# Fitting a nanobody to the MSP domain of yeast Scs2

How do you grip a surface covered in long, flexible, charged side chains? This site on the MSP domain of Scs2 (vesicle-associated membrane protein-associated protein SCS2, from Saccharomyces cerevisiae) mixes lysines and an arginine with scattered acids and small hydrophobic residues. Water suits the charged groups well, so a binder has to repay them for any water it displaces.

The target sequence: AVEISPDVLVYKSPLTEQSTEYASISNNSDQTIAFKVKTTAPKFYCVRPNAAVVAPGETIQVQVIFLGLTEEPAADFKCRDKFLVITLPSPYDLNGKAVADVWSDLEAEFKQQAISKKIKVKYL

The starting nanobody: QWQLVESGGGLVQAGGSLRLSCTASGFTGILNLMGWYRQTAGNEREWVAFITSGGRTFYADSVKGRFTISRDNAKNTVYLQMNSLKPEDTAVYYCAADSMDDEPESWGQGTPVTVSS

Backbone model:
């Protein structure tokens, strides 16, 4: 099975400074997968890598870099930012292509086997 | 519908300890984030401590080293052990939790803590 963690990324004050949190994708299946990370708030984050392959039995860490706000939000502000991690089987050699270049082909063939997970964001 | 039920507040002398608990009554599953805010009269709520379903903890600077948050996923319960209490810790303590859906953060009714000098 493919496991994606955490359920929530937490960023602490000061929210005007850059900070990094991590997501983890574990491929506990017997085939190579590809993943892609989408966000509702791309202007606030840098995701590294935002797409890659994960070999059978491997775990990859994804840096989710919060870029910082121009000013501290109000204490009662509820962050609504989300990330969506989508995985697809990727059983073929990419021949030097990036995951982004082959994603639509993988979707066309493997959409029924997609696994996705929503990750919330909390400011503290 | 589920709700958060806090307990463990009260009156304690400075330097003393209290343990707060909060149970997600009626919730099925595991809440991805649980923790505590506190509020004094006339002020905005401030976060105190939070813990993820995977056990990662976060503490406000004012309580680090004195407070310990923990959770029991089987009981859907979060605990706040408050040691070396100071009069500045006097507040109403609110349990809070987030789930994976887009619902607003859920809050308990609050449990008052008074630390006398």

Residues are numbered sequentially along each chain, with no antibody numbering scheme. All structures and binding outcomes here are computational estimates, and none has been measured. Each round mutates the working design, the best so far, and is compared with it.

## The CDR1 and CDR3 loops

Q: What does M100->Y do in the binder's CDR3?

A: The ranking holds about steady, so M100 stays. Methionine rests against target D7 and K118, whereas tyrosine keeps only D7. Binder D98 also loses its salt bridge to target K78.

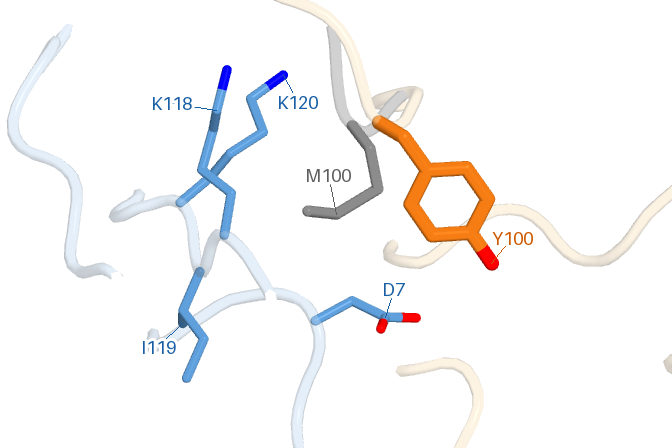
M100->Y near target D7, K118 and K120, with the old side chain gray, the new one orange and target residues blue. Throughout, dashed lines are the polar contacts of just the one model drawn; some don't hold up in repeat predictions, and the text doesn't count them.

Q: How does N32->K fare in CDR1?

A: It ranks about the same and is not kept. Lysine could pair with the acidic target D7, but here it simply lies against it, as asparagine does. CDR3 gains backbone hydrogen bonds to target K82 and K120, perhaps offsetting contacts lost at V8, K12 and K78.

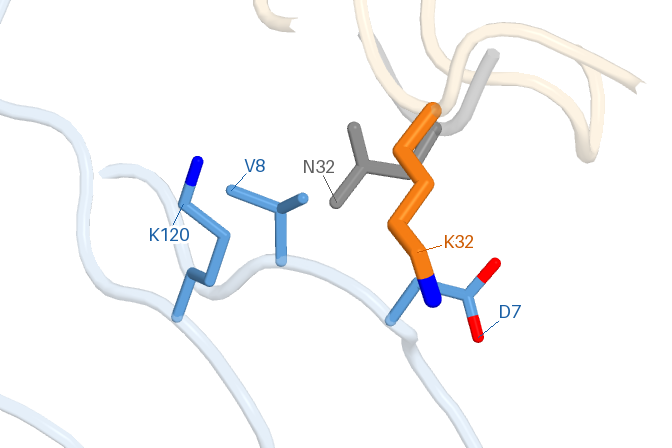
N32->K beside target D7, V8 and K120.

Q: What about lengthening a CDR3 acid with D102->E?

A: The modelled interface is about as good as before, and D102 remains. Aspartate forms a salt bridge with target K82, while glutamate only grazes R80. Backbone hydrogen bonding to target K120 shifts from binder S99 and D101 to M100, suggesting an adaptable loop.

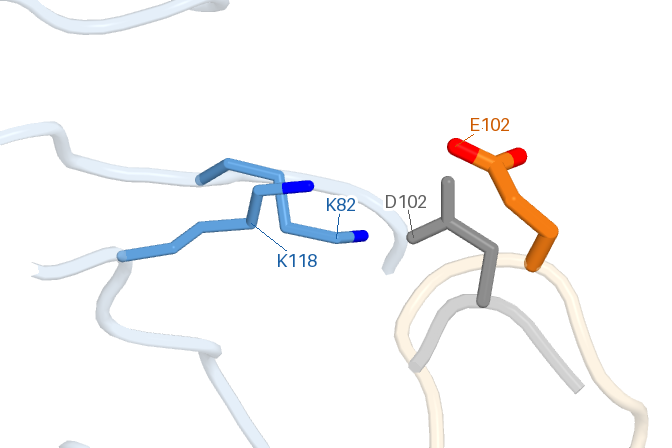
D102->E with target K82 and K118.

Q: What comes of S99->Q in the same loop?

A: It ranks lower and is dropped. Serine and glutamine both hydrogen-bond to target K120 through the backbone, so the contacts do not explain the decline.

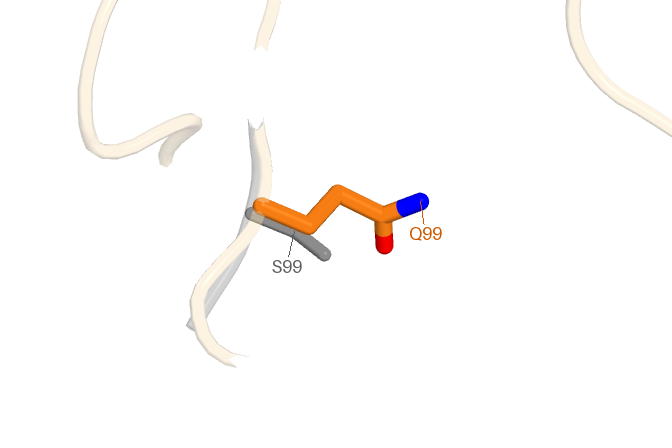
S99->Q, with no target residue near enough to draw.

## The hydrophobic contact at CDR2

Q: What happens with F50->D in CDR2?

A: By the model, this variant is far less likely to bind, so F50 stays. Phenylalanine sits against target L124, as do binder W47 and F58. With aspartate, the nanobody cannot be placed reliably. A likely reason is that a small, water-loving charge cannot stand in for a ring in this hydrophobic cluster.

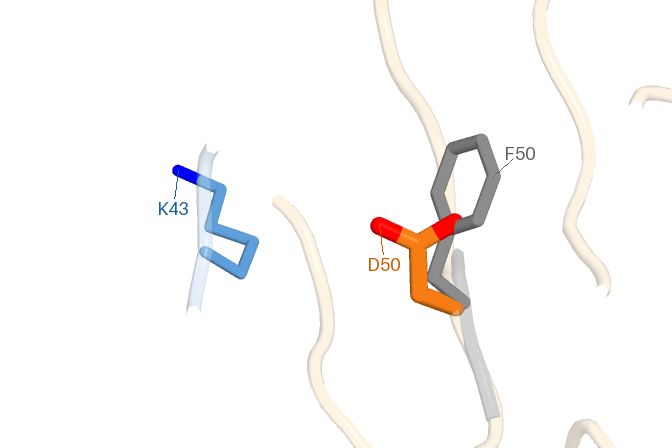
F50->D with target K43, the old binder overlaid on the new pose.

## CDR3 and its neighbouring loops

Q: Where does P104->E, in CDR3, leave the design?

A: It ranks higher and becomes the working design. Proline has no lasting target contact, but glutamate forms a salt bridge with target R80. Binder E103 also takes over target K82 from D102, whose backbone now bonds to target K120 in place of binder D101. The new polar contact and release from proline's rigid ring may both contribute.

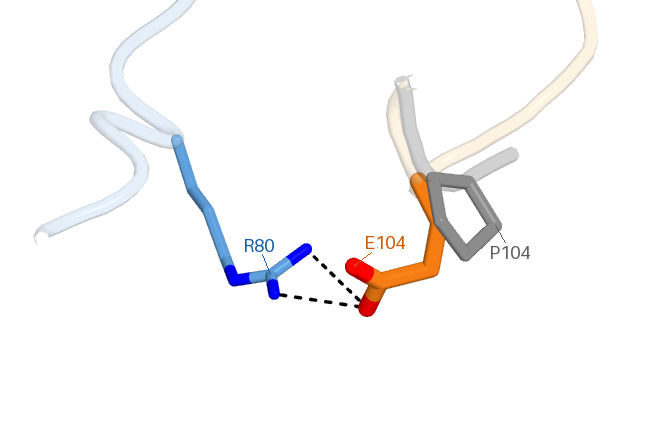
P104->E with target R80.

Q: What if R56->K in CDR2 comes with M100->Y and E105->Q in CDR3?

A: The trio underperforms in silico and is set aside. K56 preserves the salt bridge to target E21, and Y100 trades packing on target K120 for D7 while bonding to the backbone of K118. Q105 gives up the salt bridge to target K122. Binder D98 switches from target K120 to K122, and binder E104 loses its bridge to R80. Disrupted charge pairing is a plausible cause, though this round isolates no mutation.

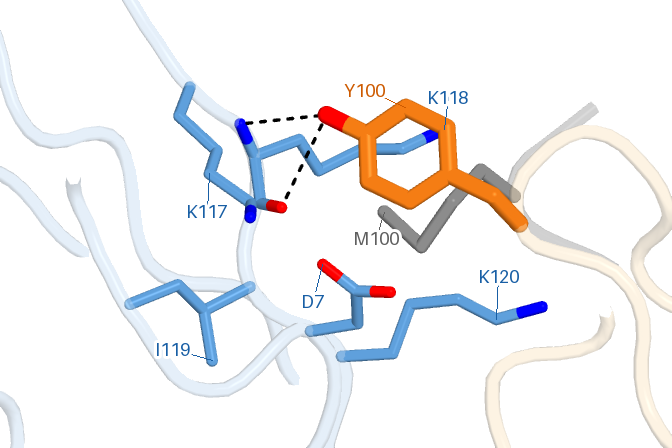
M100->Y among target D7, K117, K118 and K120.

Q: How do N32->K in CDR1 and D98->Y and E104->Q in CDR3 perform together?

A: The modelled interface deteriorates sharply, and none is kept. K32 adds a salt bridge to target D7. However, Y98 exchanges bridges to target K78 and K120 for packing on V8 and K120, and Q104 lets go of target R80. Removing acids from beside this basic patch probably costs more than the new contacts return.

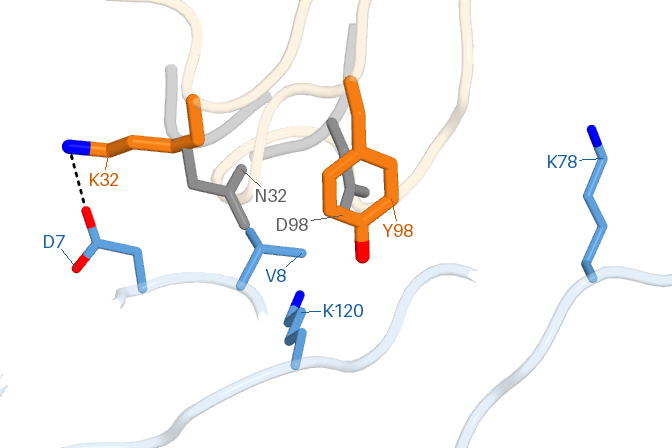
N32->K and D98->Y with target D7, V8, K78 and K120.

Q: And S53->Y in CDR2, with M100->Y and E104->H in CDR3?

A: This set ranks far lower, leaving the working design unchanged. Y53 only brushes target D7, where serine makes a hydrogen bond, and H104 reduces the salt bridge with target R80 to a glancing contact. Y100 gains hydrogen bonds to target K118, but binder D98 loses its bridge to K120. The lost polar contacts may explain the fall, although the blame cannot be divided.

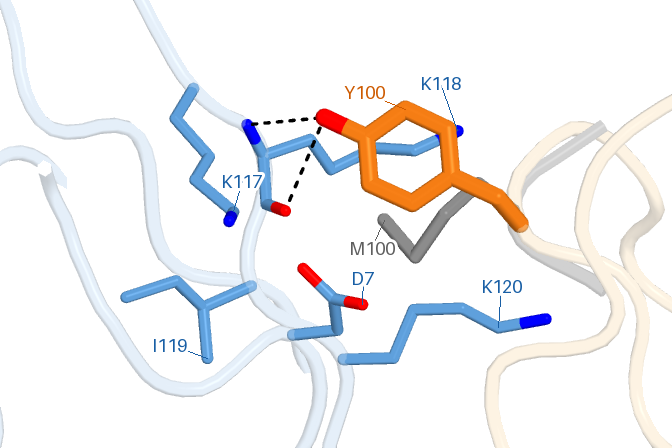
M100->Y alongside target D7 and K117 through K120.

## Around the target's D7 loop

Q: What does the smaller side chain of N32->S do in CDR1?

A: It makes little difference to the ranking, so N32 stays. Asparagine leans on target D7, while serine just skims D7 and V8, and binder D98 loses its bridge to target K120. With lysine also neutral on its own, position 32 looks tolerant.

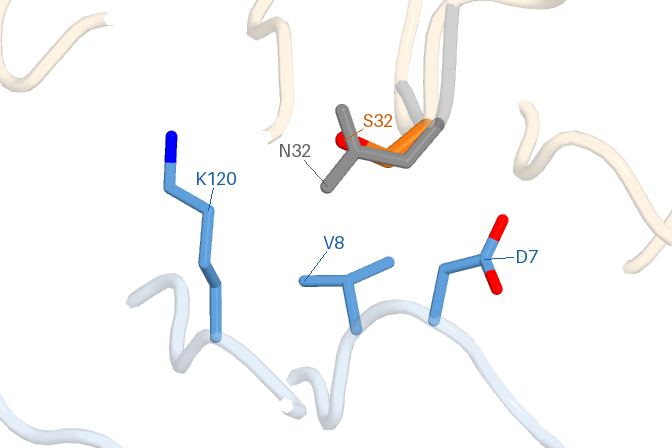
N32->S near target D7, V8 and K120.

Q: What follows from S53->N and G54->E in CDR2, plus D101->E in CDR3?

A: The modelled interface improves, and all three are carried forward. N53 retains the hydrogen bond to target D7. Where glycine has no stable contact, E54 lies against target P6 and bonds to the backbone of D7, despite approaching that residue's negative charge. Binder position 101 has no steady partner before or after. The new contacts make E54 a tempting explanation, but it is not tested alone.

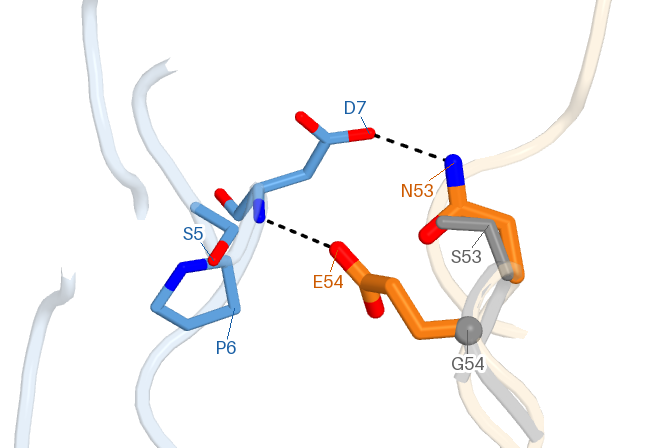
G54->E and S53->N with target S5, P6 and D7.

## The basic patch and the CDR2 flank

Q: How does the design respond to E104->N in CDR3?

A: It is about as likely to bind, by the model, and E104 is retained. A hydrogen bond to target R80 replaces the salt bridge, and the backbone of binder E103 also bonds to R80. A polar contact here seems to suffice, even without a charge.

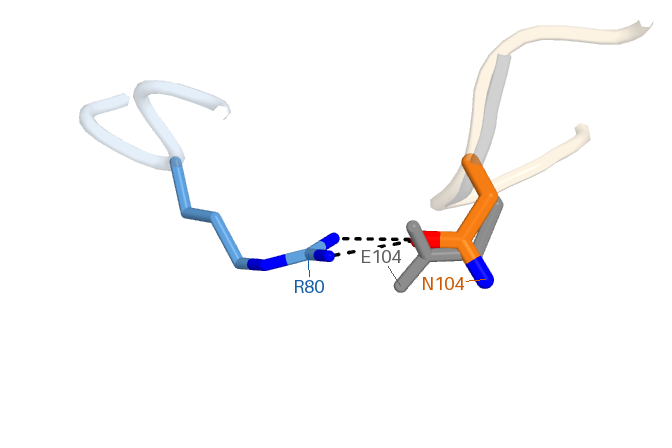
E104->N with target R80.

Q: What do D98->Y, S99->E and E105->W do together in CDR3?

A: They underperform heavily in silico and are discarded. Y98 loses the salt bridges to target K78 and K120, and E99 loses the backbone bond to K120. W105 lies against target K122 without pairing with its charge, and binder Y37 no longer hydrogen-bonds to that lysine. Aromatic bulk appears a poor substitute for well-placed acids, even with a new acid nearby.

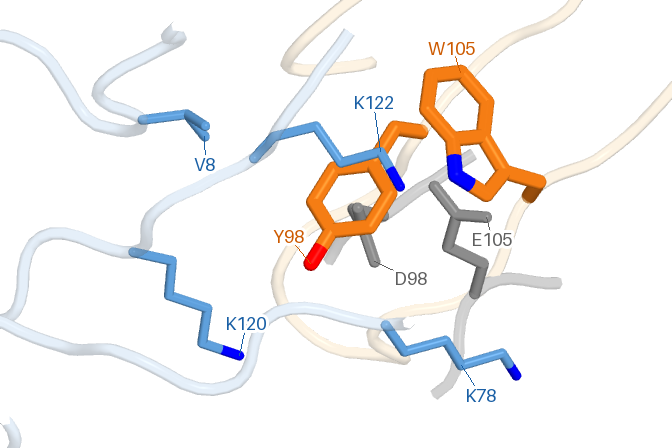
D98->Y and E105->W with target V8, K78, K120 and K122.

Q: What about E54->N and Y59->K in CDR2, with E105->D in CDR3?

A: The ranking is essentially level, so the working design stands. N54 still touches target P6 but hydrogen-bonds to S5 instead of the D7 backbone. Binder position 59 remains at the fringe of target K12. D105 keeps the salt bridge to target K122 and adds K78, suggesting that a shorter acid can serve here.

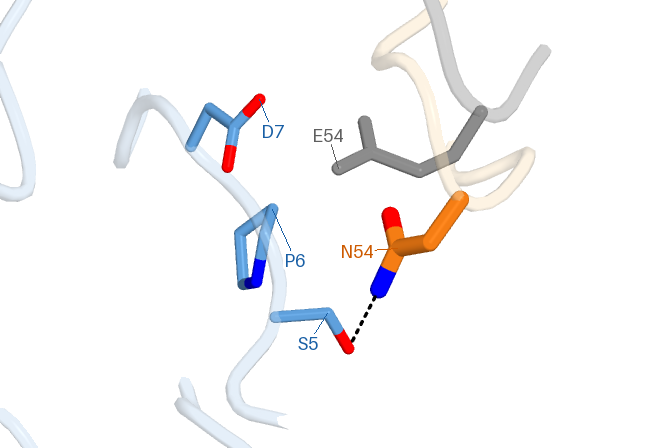
E54->N beside target S5, P6 and D7.

Q: How does D102->E fare in the CDR3 of the current working design?

A: It ranks slightly higher and is adopted. Either residue bonds to target K120 through its backbone, and binder E103 gains a backbone bond to target K78. The same mutation is neutral in the starting design, where it costs a salt bridge to target K82. With binder E103 now covering that lysine, position 102 may be freer to change.

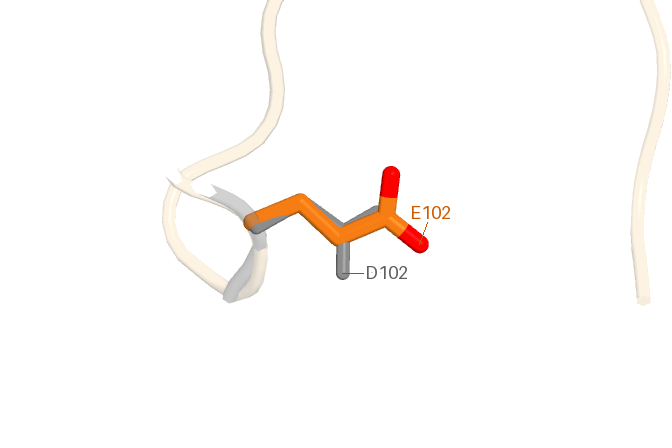
D102->E, with no target residue close enough to show.

Q: What does E105->Q do by itself in CDR3?

A: The modelled interface deteriorates, so E105 stays. Glutamine is similar in size but neutral, and the salt bridge to target K122 dwindles to faint contact with K78 and K122. Binder D98 again leaves target K120 for K122. This points to the charge at position 105 as important, and may account for the earlier decline of the trio containing this mutation.

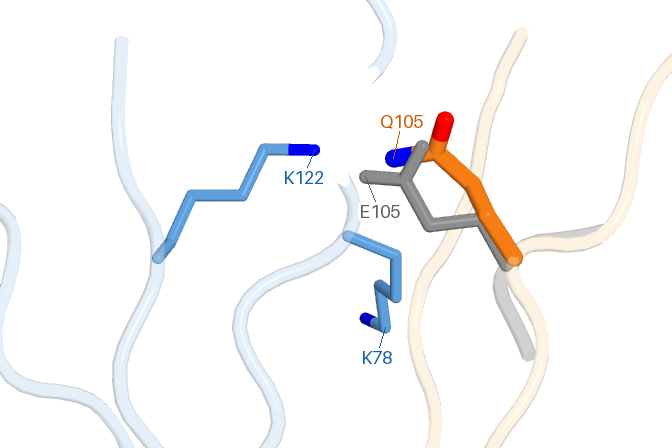
E105->Q with target K78 and K122.

Q: And R56->K by itself in CDR2?

A: It performs on a par in silico and is not taken up. Lysine maintains arginine's salt bridge to target E21, so either positive side chain seems adequate. Some contacts slip elsewhere, including the bridge from binder D98 to target K78, with no evident penalty.

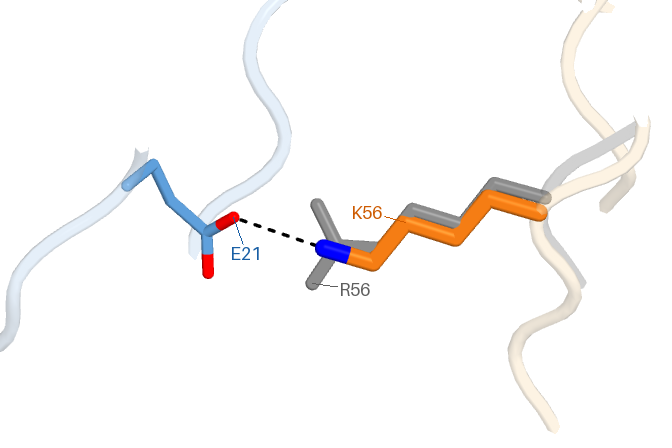
R56->K with target E21.

Q: What results from R56->L in CDR2, with E103->Q and E105->T in CDR3?

A: The variant is much less likely to bind, by the model, and is rejected. In the working design, R56 pairs with target E21, E103 with target R80 and K82, and E105 with target K122. The neutral replacements yield no trustworthy binding arrangement, so their contacts cannot be read. The combined loss of salt bridges is the probable cause.

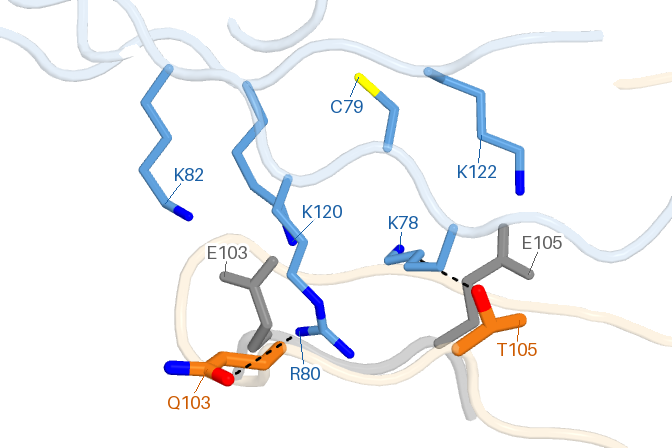
E103->Q and E105->T with target K78, R80, K82, K120 and K122.

## The whole interface

The best design carries S53->N, G54->E, D101->E, D102->E and P104->E. It ranks far higher than the starting nanobody, and its interface is predicted with moderate confidence.

Its sequence: QWQLVESGGGLVQAGGSLRLSCTASGFTGILNLMGWYRQTAGNEREWVAFITNEGRTFYADSVKGRFTISRDNAKNTVYLQMNSLKPEDTAVYYCAADSMEEEEESWGQGTPVTVSS

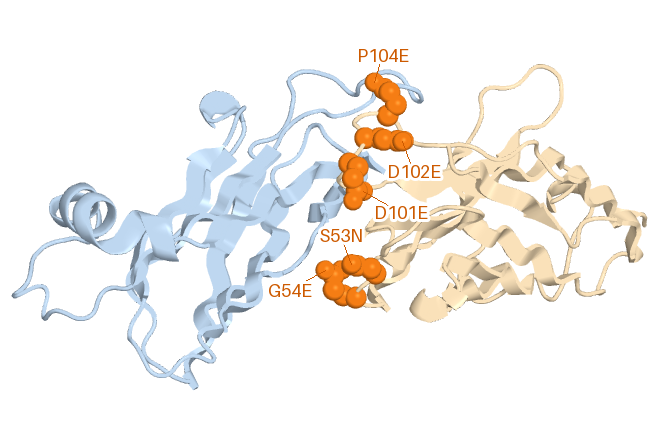
The final complex, with the target pale blue, the binder pale orange and side chains that differ from the start as orange spheres.

The predictions favor an acidic CDR3 spread across the target's basic patch. Binder D98 meets target K78 and K120, E103 meets R80 and K82, and E105 meets K122. The case for an acid is clearest at 105, since 98 and 103 change only alongside other positions. Binder position 104 does well with a polar side chain that engages target R80, whether glutamate or asparagine.

Beside these charges, the models favor keeping binder F50 against target L124, in its aromatic cluster with W47 and F58. The best design also has a positive residue at 56 facing target E21, and hydrogen-bonding side chains at 53 and 54 along the target's D7 loop. Binder positions 32 and 100 tolerate the single mutations tried.

The changes to avoid, by these predictions, are aspartate at 50, glutamine at 99, and swaps that leave the target's lysines and arginine without their partners, especially several at once.